# Reshaping a nanobody against a Chloroflexales four-helix bundle

A leucine on one helix of the target, a four-helix bundle protein from Chloroflexales, lay under a cluster of side chains from the starting nanobody. All structures and binding effects described here came from computation, not experiment.

Target sequence: MTPFEQQLMERLEDYALRIIAVYNALPDYPASGHQVAQVLGKQLLRSGTSVGANYAEAIRSHSLADKAARQQICIKELEETAYWLRLLVKADLIAALRLESLLAETSELTAIFVASVCKLKNET

Starting nanobody: QVQLVESGGGLVQAGGSLRLSCVVSGSISSDDLVGWYRQAPGKQRELVAAISGKGNTYYVDSVKGRFTISKDNAKKTVYLQMNSLKPEDTADYFCNLRNGITGEGDVWGQGTQVTVSS

In silico complex, binder last:
């Protein structure tokens, strides 16, 4: 595992912890909106924590095609996570300002994986 | 300004236990996250366990069932109970505090060494 891969894994674990922190900050029983927050929050947890899991699989792969396919899944999960984060804001379940830096990080990670997939596909 | 001081490291035989302490010289809000990280020689720092101000915990798979993170709000201390220690747990252990959502206020301790002999 390269230093770049190690740093990215750490960054993705940190990202997952931030996603969990968002979930824990959502309205909880008996606050208004807690039922919607629970449903949307579970979707956010699944997609946001799956990014690092898929990248871990990509690191272990010996096939360039499988590495690219796994990282494409990371992109898909990041795009879905961005959707859930924005929906939570539009549903008035968490303030936009609290999610600003996490949305920026989501976009940055997406760009990293897009560049990586592009490079891997050019190598095949 | 928040400061973190780790203690409780040392030399222990495989299968043994240690309890690390992280004393926080400041307030921990409900949005804050306190994490234990470790760094083995020649490796990058990696997350081990984390606890939120509300008491929610997270563990990496390699330590699940062996390590327990907890806090004592009165003592402003976060603990890492490490049981069934293995040689691969040998590392410098660091405490970190930051806002759990934004990542702001990132503060690190000086570290405490854990050495597990076989």
């Amino acid at each position: 595992m390269t230093p770049f891969e190690q740093q990215l894994m750490e960054r993705l674990e940190d990202y997952a912890l931030r996603i969990i922190a968002v979930y824990n900050a959502l309205p909880d029983y008996p606050a208004s909106g807690h039922q919607v927050a629970q449903v949307l929050g579970k979707q956010l947890l699944r997609s946001g924590t799956s990014v690092g899991a898929n990248y871990a699989e990509a690191i272990r792969s010996h096939s360039l095609a499988d590495k690219a396919a796994r990282q494409q899944i990371c992109i898909k999960e990041l795009e879905e996570t961005a959707y859930w984060l924005r929906l939570l804001v539009k549903a008035d379940l968490i303030a936009a300002l609290r999610l600003e830096s996490l949305l920026a990080e989501t976009s940055e990670l997406t760009a990293i994986f897009v560049a990586s997939v592009c490079k891997l596909k050019n190598e095949t | 300004q928040v400061q973190l001081v780790e203690s409780g490291g040392g030399l222990v035989q495989a299968g043994g236990s240690l309890r690390l302490s992280c004393v926080v010289s400041g307030s921990i809000s409900s949005d804050d996250l306190v994490g234990w990280y470790r760094q083995a020689p020649g490796k990058q720092r990696e997350l081990v366990a984390a606890i939120s101000g509300k008491g929610n915990t997270y563990y990496v798979d390699s330590v699940k069932g062996r390590f327990t993170i907890s806090k004592d709000n009165a003592k402003k201390t976060v603990y890492l109970q490490m049981n069934s220690l293995k040689p691969e747990d040998t590392a410098d252990y660091f405490c970190n505090l930051r806002n759990g959502i934004t990542g702001e206020g990132d503060v690190w301790g000086q570290g405490t060494q854990v050495t597990v002999s076989s």

Residues are numbered sequentially along each chain, not by an antibody scheme. The leucine was target L17, covered by binder L33, L47, A50 and Y58. Nearby, binder R98 formed a salt bridge with target D14, and binder D31 formed another with the target's own R98. Every mutation was made in the nanobody, on the best design so far, called the template.

## Mutant 1: L33Y, K54Q, R98N, G100E

In the template, L33 packed on target L17, K54 hydrogen-bonded to the backbone of target N24, and binder R98 paired with target D14. G100 only grazed target L17, R18 and A21.

The predicted verdict was a loss, and the template stayed. The mutant had no reliable pose. Removing two positive charges and adding a negative one may have been unfavorable near D14, but no single mutation could be blamed.

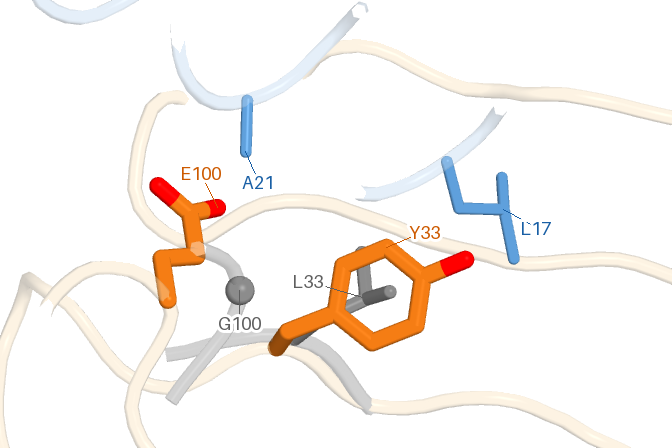
L33Y and G100E laid onto the template's pose near target L17 and A21, with old side chains gray, new ones orange and target residues blue. Each close-up shows one of several predicted models, with close polar atoms joined by dashes; only those that persist from model to model count as bonds in the text.

## Mutant 2: D31N, N56R

D31 in CDR1 made the salt bridge to target R98, while N56 in CDR2 hydrogen-bonded to target N24.

Predicted affinity worsened, and the pair was dropped. The binder could not be placed with confidence. Arginine may have been too long for position 56, though its effect was inseparable from that of D31N.

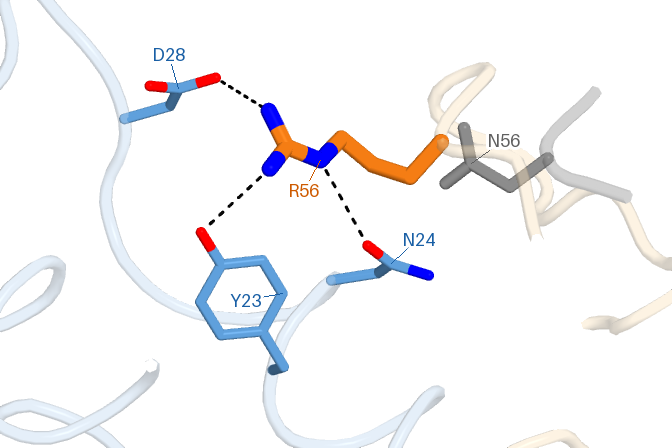
N56R with target Y23, N24 and D28.

## Mutant 3: D31K

This mutation reversed the charge of the aspartate paired with target R98.

Next to the template, the mutant was predicted to bind far better, and it became the new template. K31 sat near the like charge of target R98, which does not explain a gain. Elsewhere, the backbones of binder S30 and K54 gained hydrogen bonds to target N24 and S52 packed against it, while N56 lost its bond. Better engagement of N24 may have outweighed the repulsion.

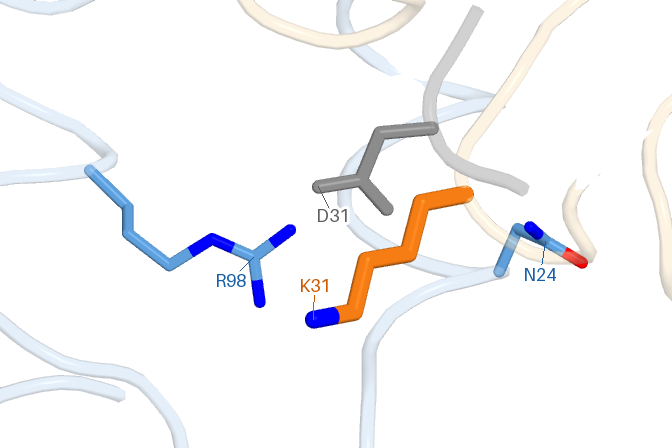
D31K with target N24 and R98.

## Mutant 4: K31D, Y58F, G100A

K31 lay near target R98, Y58 in CDR2 rested on target A16, L17 and I20, and G100 in CDR3 skimmed the helix.

These mutations weakened predicted binding sharply and were discarded. No dependable pose emerged. Undoing the favorable D31K could account for the drop, so little was learned about the lost hydroxyl at 58 or the added methyl at 100.

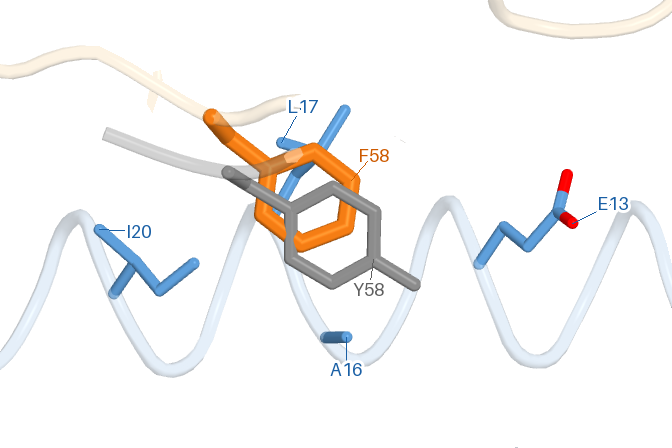
Y58F with target E13, A16, L17 and I20.

## Mutant 5: A50I, N56W, R98N

A50 packed on target L17, N56 now leaned on target Y23, and binder R98 bridged to target D14.

When introduced, the set severely impaired predicted binding and was rejected. The complex was too uncertain to read. Crowding by the two larger side chains and loss of the salt bridge were both plausible causes.

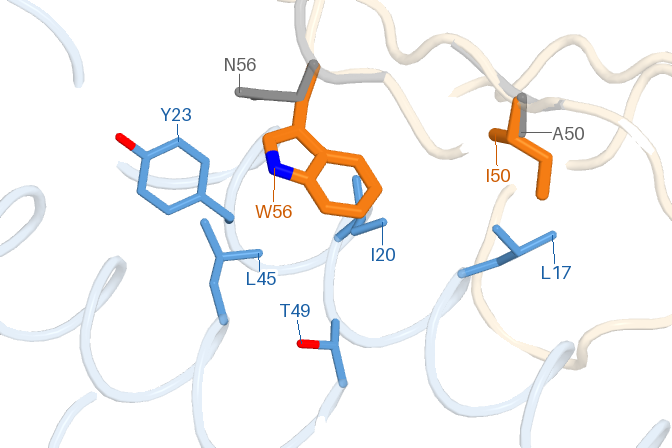
N56W and A50I laid onto the template's pose, with target L17, I20, Y23, L45 and T49.

## Mutant 6: I101V

I101 in CDR3 packed on target A21, V22 and R98, and its backbone hydrogen-bonded to target R18.

The computed verdict was a loss, so isoleucine stayed. Valine still touched A21 and R98 but lost V22 and the hydrogen bond. One carbon shorter, it probably could not fill this hydrophobic patch.

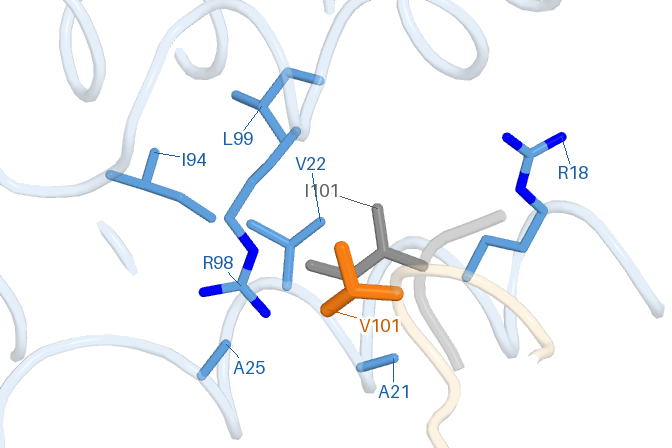
I101V among target R18, A21, V22 and R98.

## Mutant 7: K31D, G53S, G100Y

K31 faced target R98, the backbone of G53 hydrogen-bonded to target N24, and G100 lay lightly against target L17, R18 and A21.

Modelled affinity worsened greatly, and the template was retained. There was no trustworthy pose. A tyrosine ring may not have fitted where glycine approached the helix, but the reversal at 31 and the serine at 53 clouded that reading.

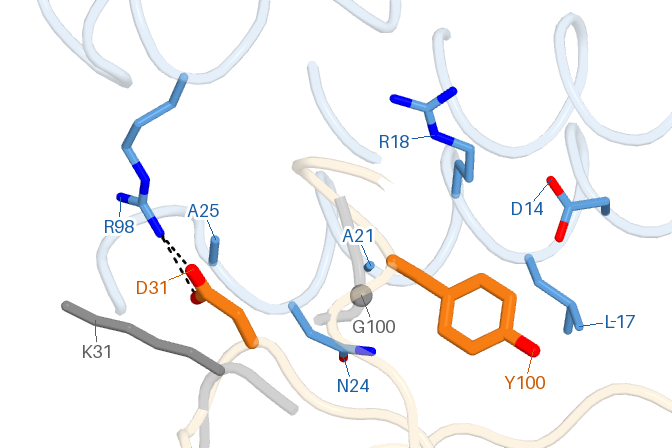
G100Y and K31D with target L17, R18, A21 and R98.

## Mutant 8: R98A, I101M

Binder R98 paired with target D14, and I101 covered the patch around target A21 and V22.

Compared with the template, this mutant was expected to bind far worse and was set aside. Its position on the target was unresolved. Alanine cannot form a salt bridge, and flexible methionine may pay more to settle into a patch, so either could have contributed.

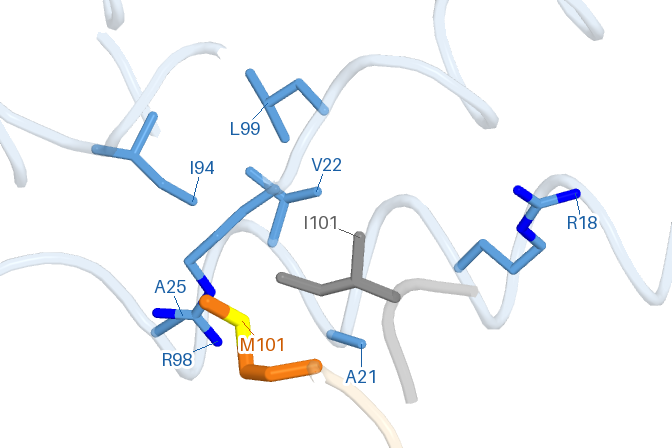
I101M laid onto the template's pose, among target R18, A21, V22 and R98.

## Mutant 9: K31D, G100F

K31 sat close to target R98, and G100 had only marginal contact with target L17, R18 and A21.

The pair greatly weakened predicted binding and was not kept. Again no reliable pose was found. Phenylalanine may have crowded the helix, but this mutant also gave up the lysine that had helped the template.

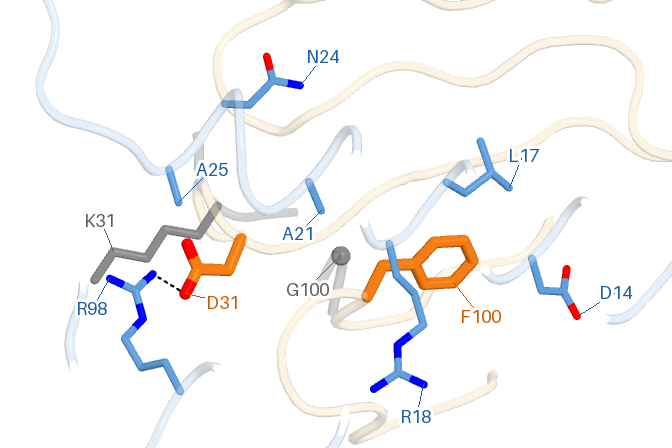
G100F and K31D with target L17, R18, A21 and R98.

## Mutant 10: A50P

A50, at the start of CDR2, was part of the cluster on target L17.

On its own, this mutation severely impaired computed binding, and alanine stayed. The model gave no convincing complex. Proline lacks a backbone NH and restricts the chain, so it probably distorted the strand that presents this part of the binding surface.

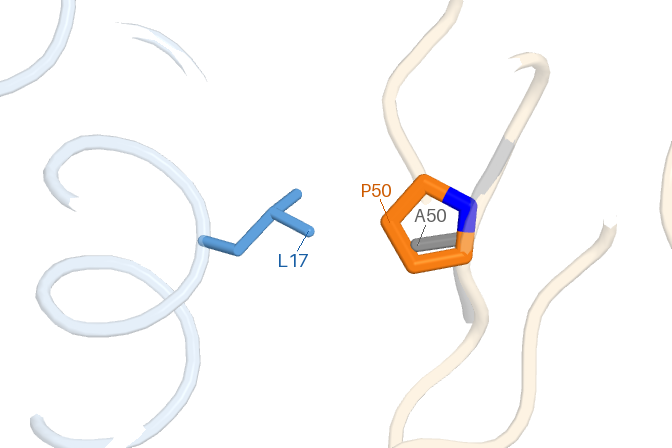
A50P laid onto the template's pose beside target L17.

## Mutant 11: S30G, K31D, I101L, G103R

The backbone of S30 hydrogen-bonded to target N24, and K31 lay near target R98. I101 packed on target A21, V22 and R98, while G103 only brushed target R18.

The predicted verdict was a gain, and all four mutations entered the template. G30 kept the backbone bond, and D31 restored its salt bridge. L101 covered the same patch as isoleucine, though without the hydrogen bond to R18. R103 packed on R18 despite their like charges and bridged to target D14, while binder R98 lost its own bridge there. Binder K54 and Y58 gained packing on target Y23 and E13, respectively.

The new arginine was a plausible contributor, but was not isolated. K31D, until then seen only in losses, was evidently acceptable in this background.

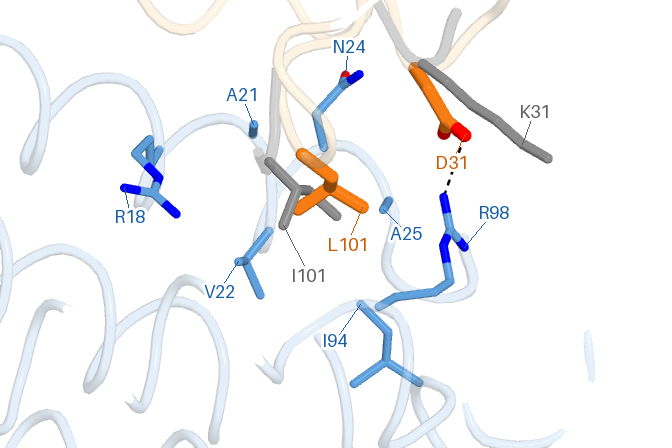
I101L and K31D with target R18, A21, V22, N24 and R98.

## Mutant 12: G30S, G53Y, D106E

G30 and G53 both hydrogen-bonded to target N24 through their backbones. D106 in CDR3 had no lasting contact with the target.

Predicted affinity improved, and this mutant became the template. S30 kept its backbone bond, Y53 hardly touched N24, and E106 made no stable contact. The gains were next door: binder S52 hydrogen-bonded to N24, and K54 bonded to the N24 backbone and formed a salt bridge with target D28. K54 left target Y23, and Y58 left target E13. The benefit may therefore have come indirectly, from a resettled CDR2.

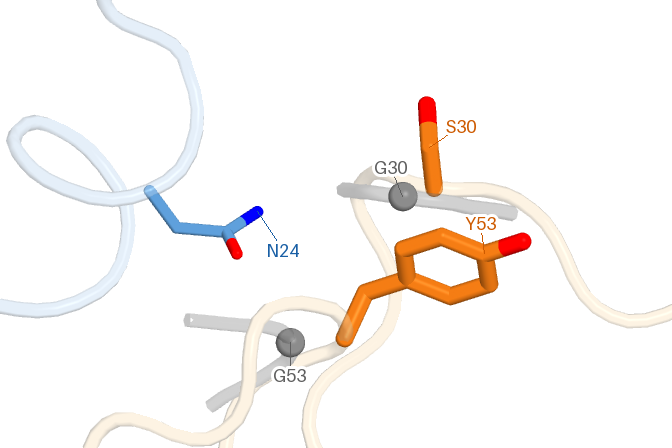
G30S and G53Y around target N24.

## Mutant 13: Y53Q, N56L

Y53 made only glancing contact with target N24, and N56 packed on target Y23.

Next to the template, the mutant was predicted to bind better, and both mutations were carried forward. Q53 remained peripheral, but L56 spread across target I20, Y23 and N24. Binder R103 also packed on target D14 and eased away from the charge of R18. Leucine probably suited the greasy I20 and Y23 surface better than asparagine, although Y53Q may have shared the credit.

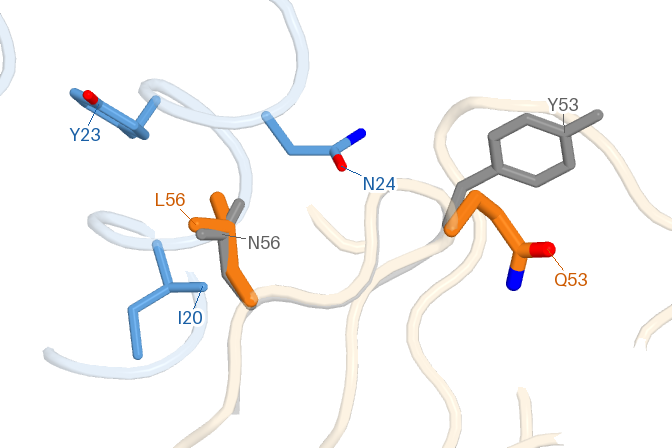
N56L and Y53Q with target I20, Y23 and N24.

## Mutant 14: S30D, R98G, R103T

The backbone of S30 bonded to target N24. Binder R98 and R103 both bridged to target D14 in this template, with R103 also packing on D14 and R18.

These changes weakened predicted binding drastically and were discarded. No pose could be trusted. Removing both partners of D14 was the likeliest cause, though the added charge at 30 could also have mattered.

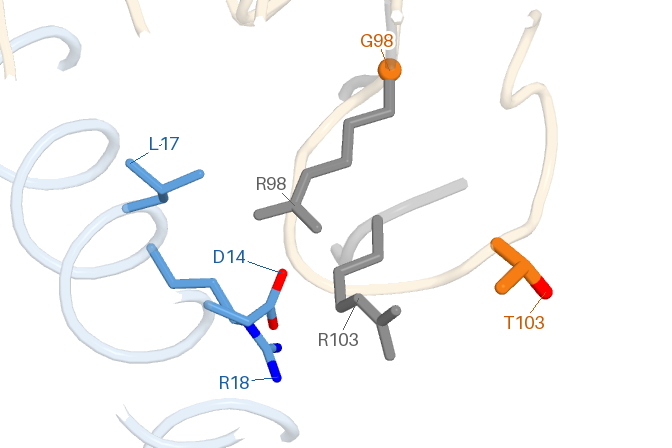
R103T and R98G laid onto the template's pose, with target D14, L17 and R18.

## Mutant 15: R98P, L101V

Binder R98 paired with target D14. L101 packed on target A21, V22 and R98, and its backbone now hydrogen-bonded to target R18.

Together, the mutations severely impaired modelled binding, and the template stood. The binder's placement was uncertain. Proline removed a charge and may have bent CDR3, while valine repeated the shortening that had been unfavorable in mutant 6.

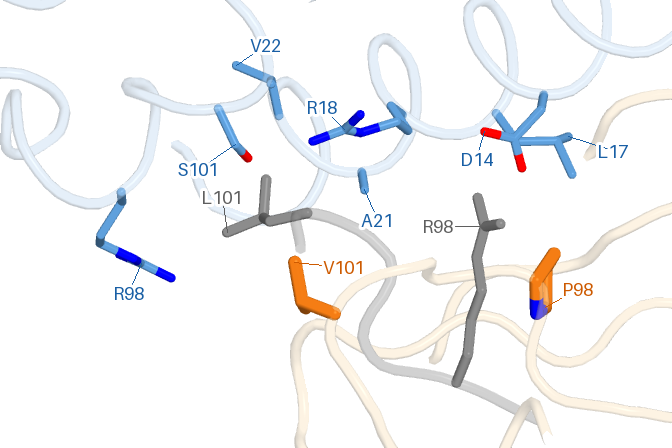
L101V and R98P laid onto the template's pose, with target D14, R18, A21, V22 and R98.

## Mutant 16: S30L, G100P

S30 made its backbone bond to target N24, and G100 grazed target L17, R18 and A21.

The computed verdict was a large loss, and neither mutation was kept. L30 preserved the bond, and P100 packed on R18 and A21. However, binder L101 lost its hydrogen bond to R18 and its packing on target R98, while R103 stopped packing on D14 and approached the charge of R18. Proline may have gained its contacts by displacing the rest of the loop, though S30L could not be excluded.

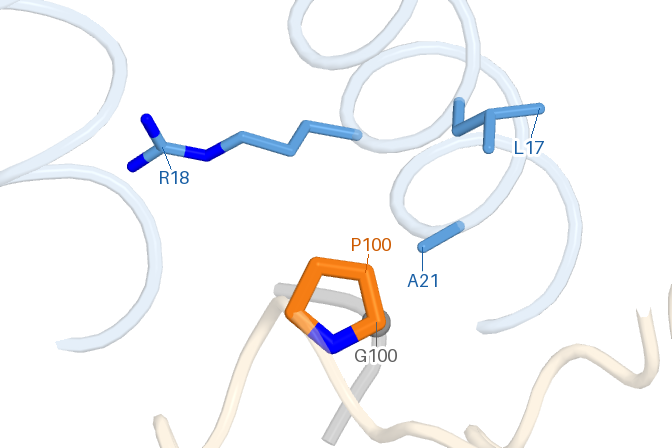
G100P against target L17, R18 and A21.

## Mutant 17: L33H, T57S, T102N

L33 in CDR1 packed on target L17. T57 in CDR2 barely reached target I20, and T102 in CDR3 only skimmed target R18 and S101.

Predicted affinity worsened greatly, and the template was retained. H33 packed on I20 and A21 instead of L17, S57 made no lasting contact, and N102 remained marginal. Binder R103 again lost its packing on D14 and neared the charge of R18. Replacing a hydrophobic partner of L17 with a polar ring was a likely cost, but it was not tested alone.

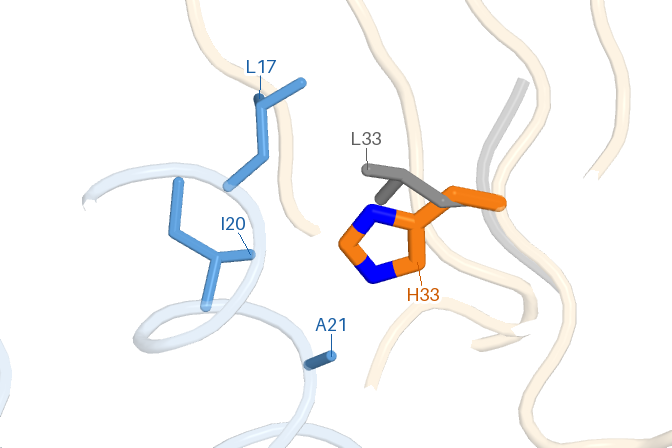
L33H with target L17, I20 and A21.

## The best design and what the target wants

Mutant 13 was the best design overall. It carried G53Q, N56L, I101L, G103R and D106E, had a confidently modelled interface, and was predicted to bind far better than the starting nanobody.

Final nanobody: QVQLVESGGGLVQAGGSLRLSCVVSGSISSDDLVGWYRQAPGKQRELVAAISQKGLTYYVDSVKGRFTISKDNAKKTVYLQMNSLKPEDTADYFCNLRNGLTREGEVWGQGTQVTVSS

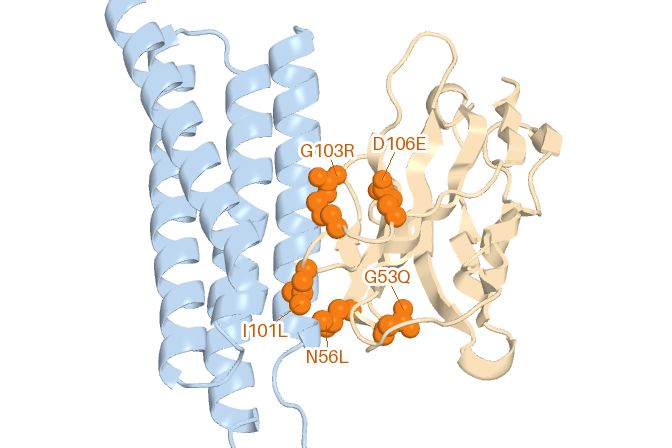
The final complex, with the target pale blue, the binder pale orange and side chains that differ from the start as orange spheres.

The predictions favored hydrophobic cover along the target helix. Binder L33, L47, A50 and Y58 surrounded target L17, leucine at 56 lay across I20 and Y23, and leucine or isoleucine at 101 reached A21 and V22.

Polar contacts flanked this strip. Target D14 was best served by arginines at binder 98 and 103, while target N24 took hydrogen bonds from binder S52 and the backbones of S30 and K54. Position 31 depended on context: aspartate bridged to target R98 in the best design, yet lysine had been strongly favored in the starting background.

The clearest things to avoid, each tested alone, were proline at 50 and valine at 101. Every mutant that replaced binder L33, R98 or G100 also had weaker predicted binding, though always alongside other mutations. On that less direct evidence, the predictions favored keeping leucine against L17, positive charge facing D14, and glycine where CDR3 passed the helix.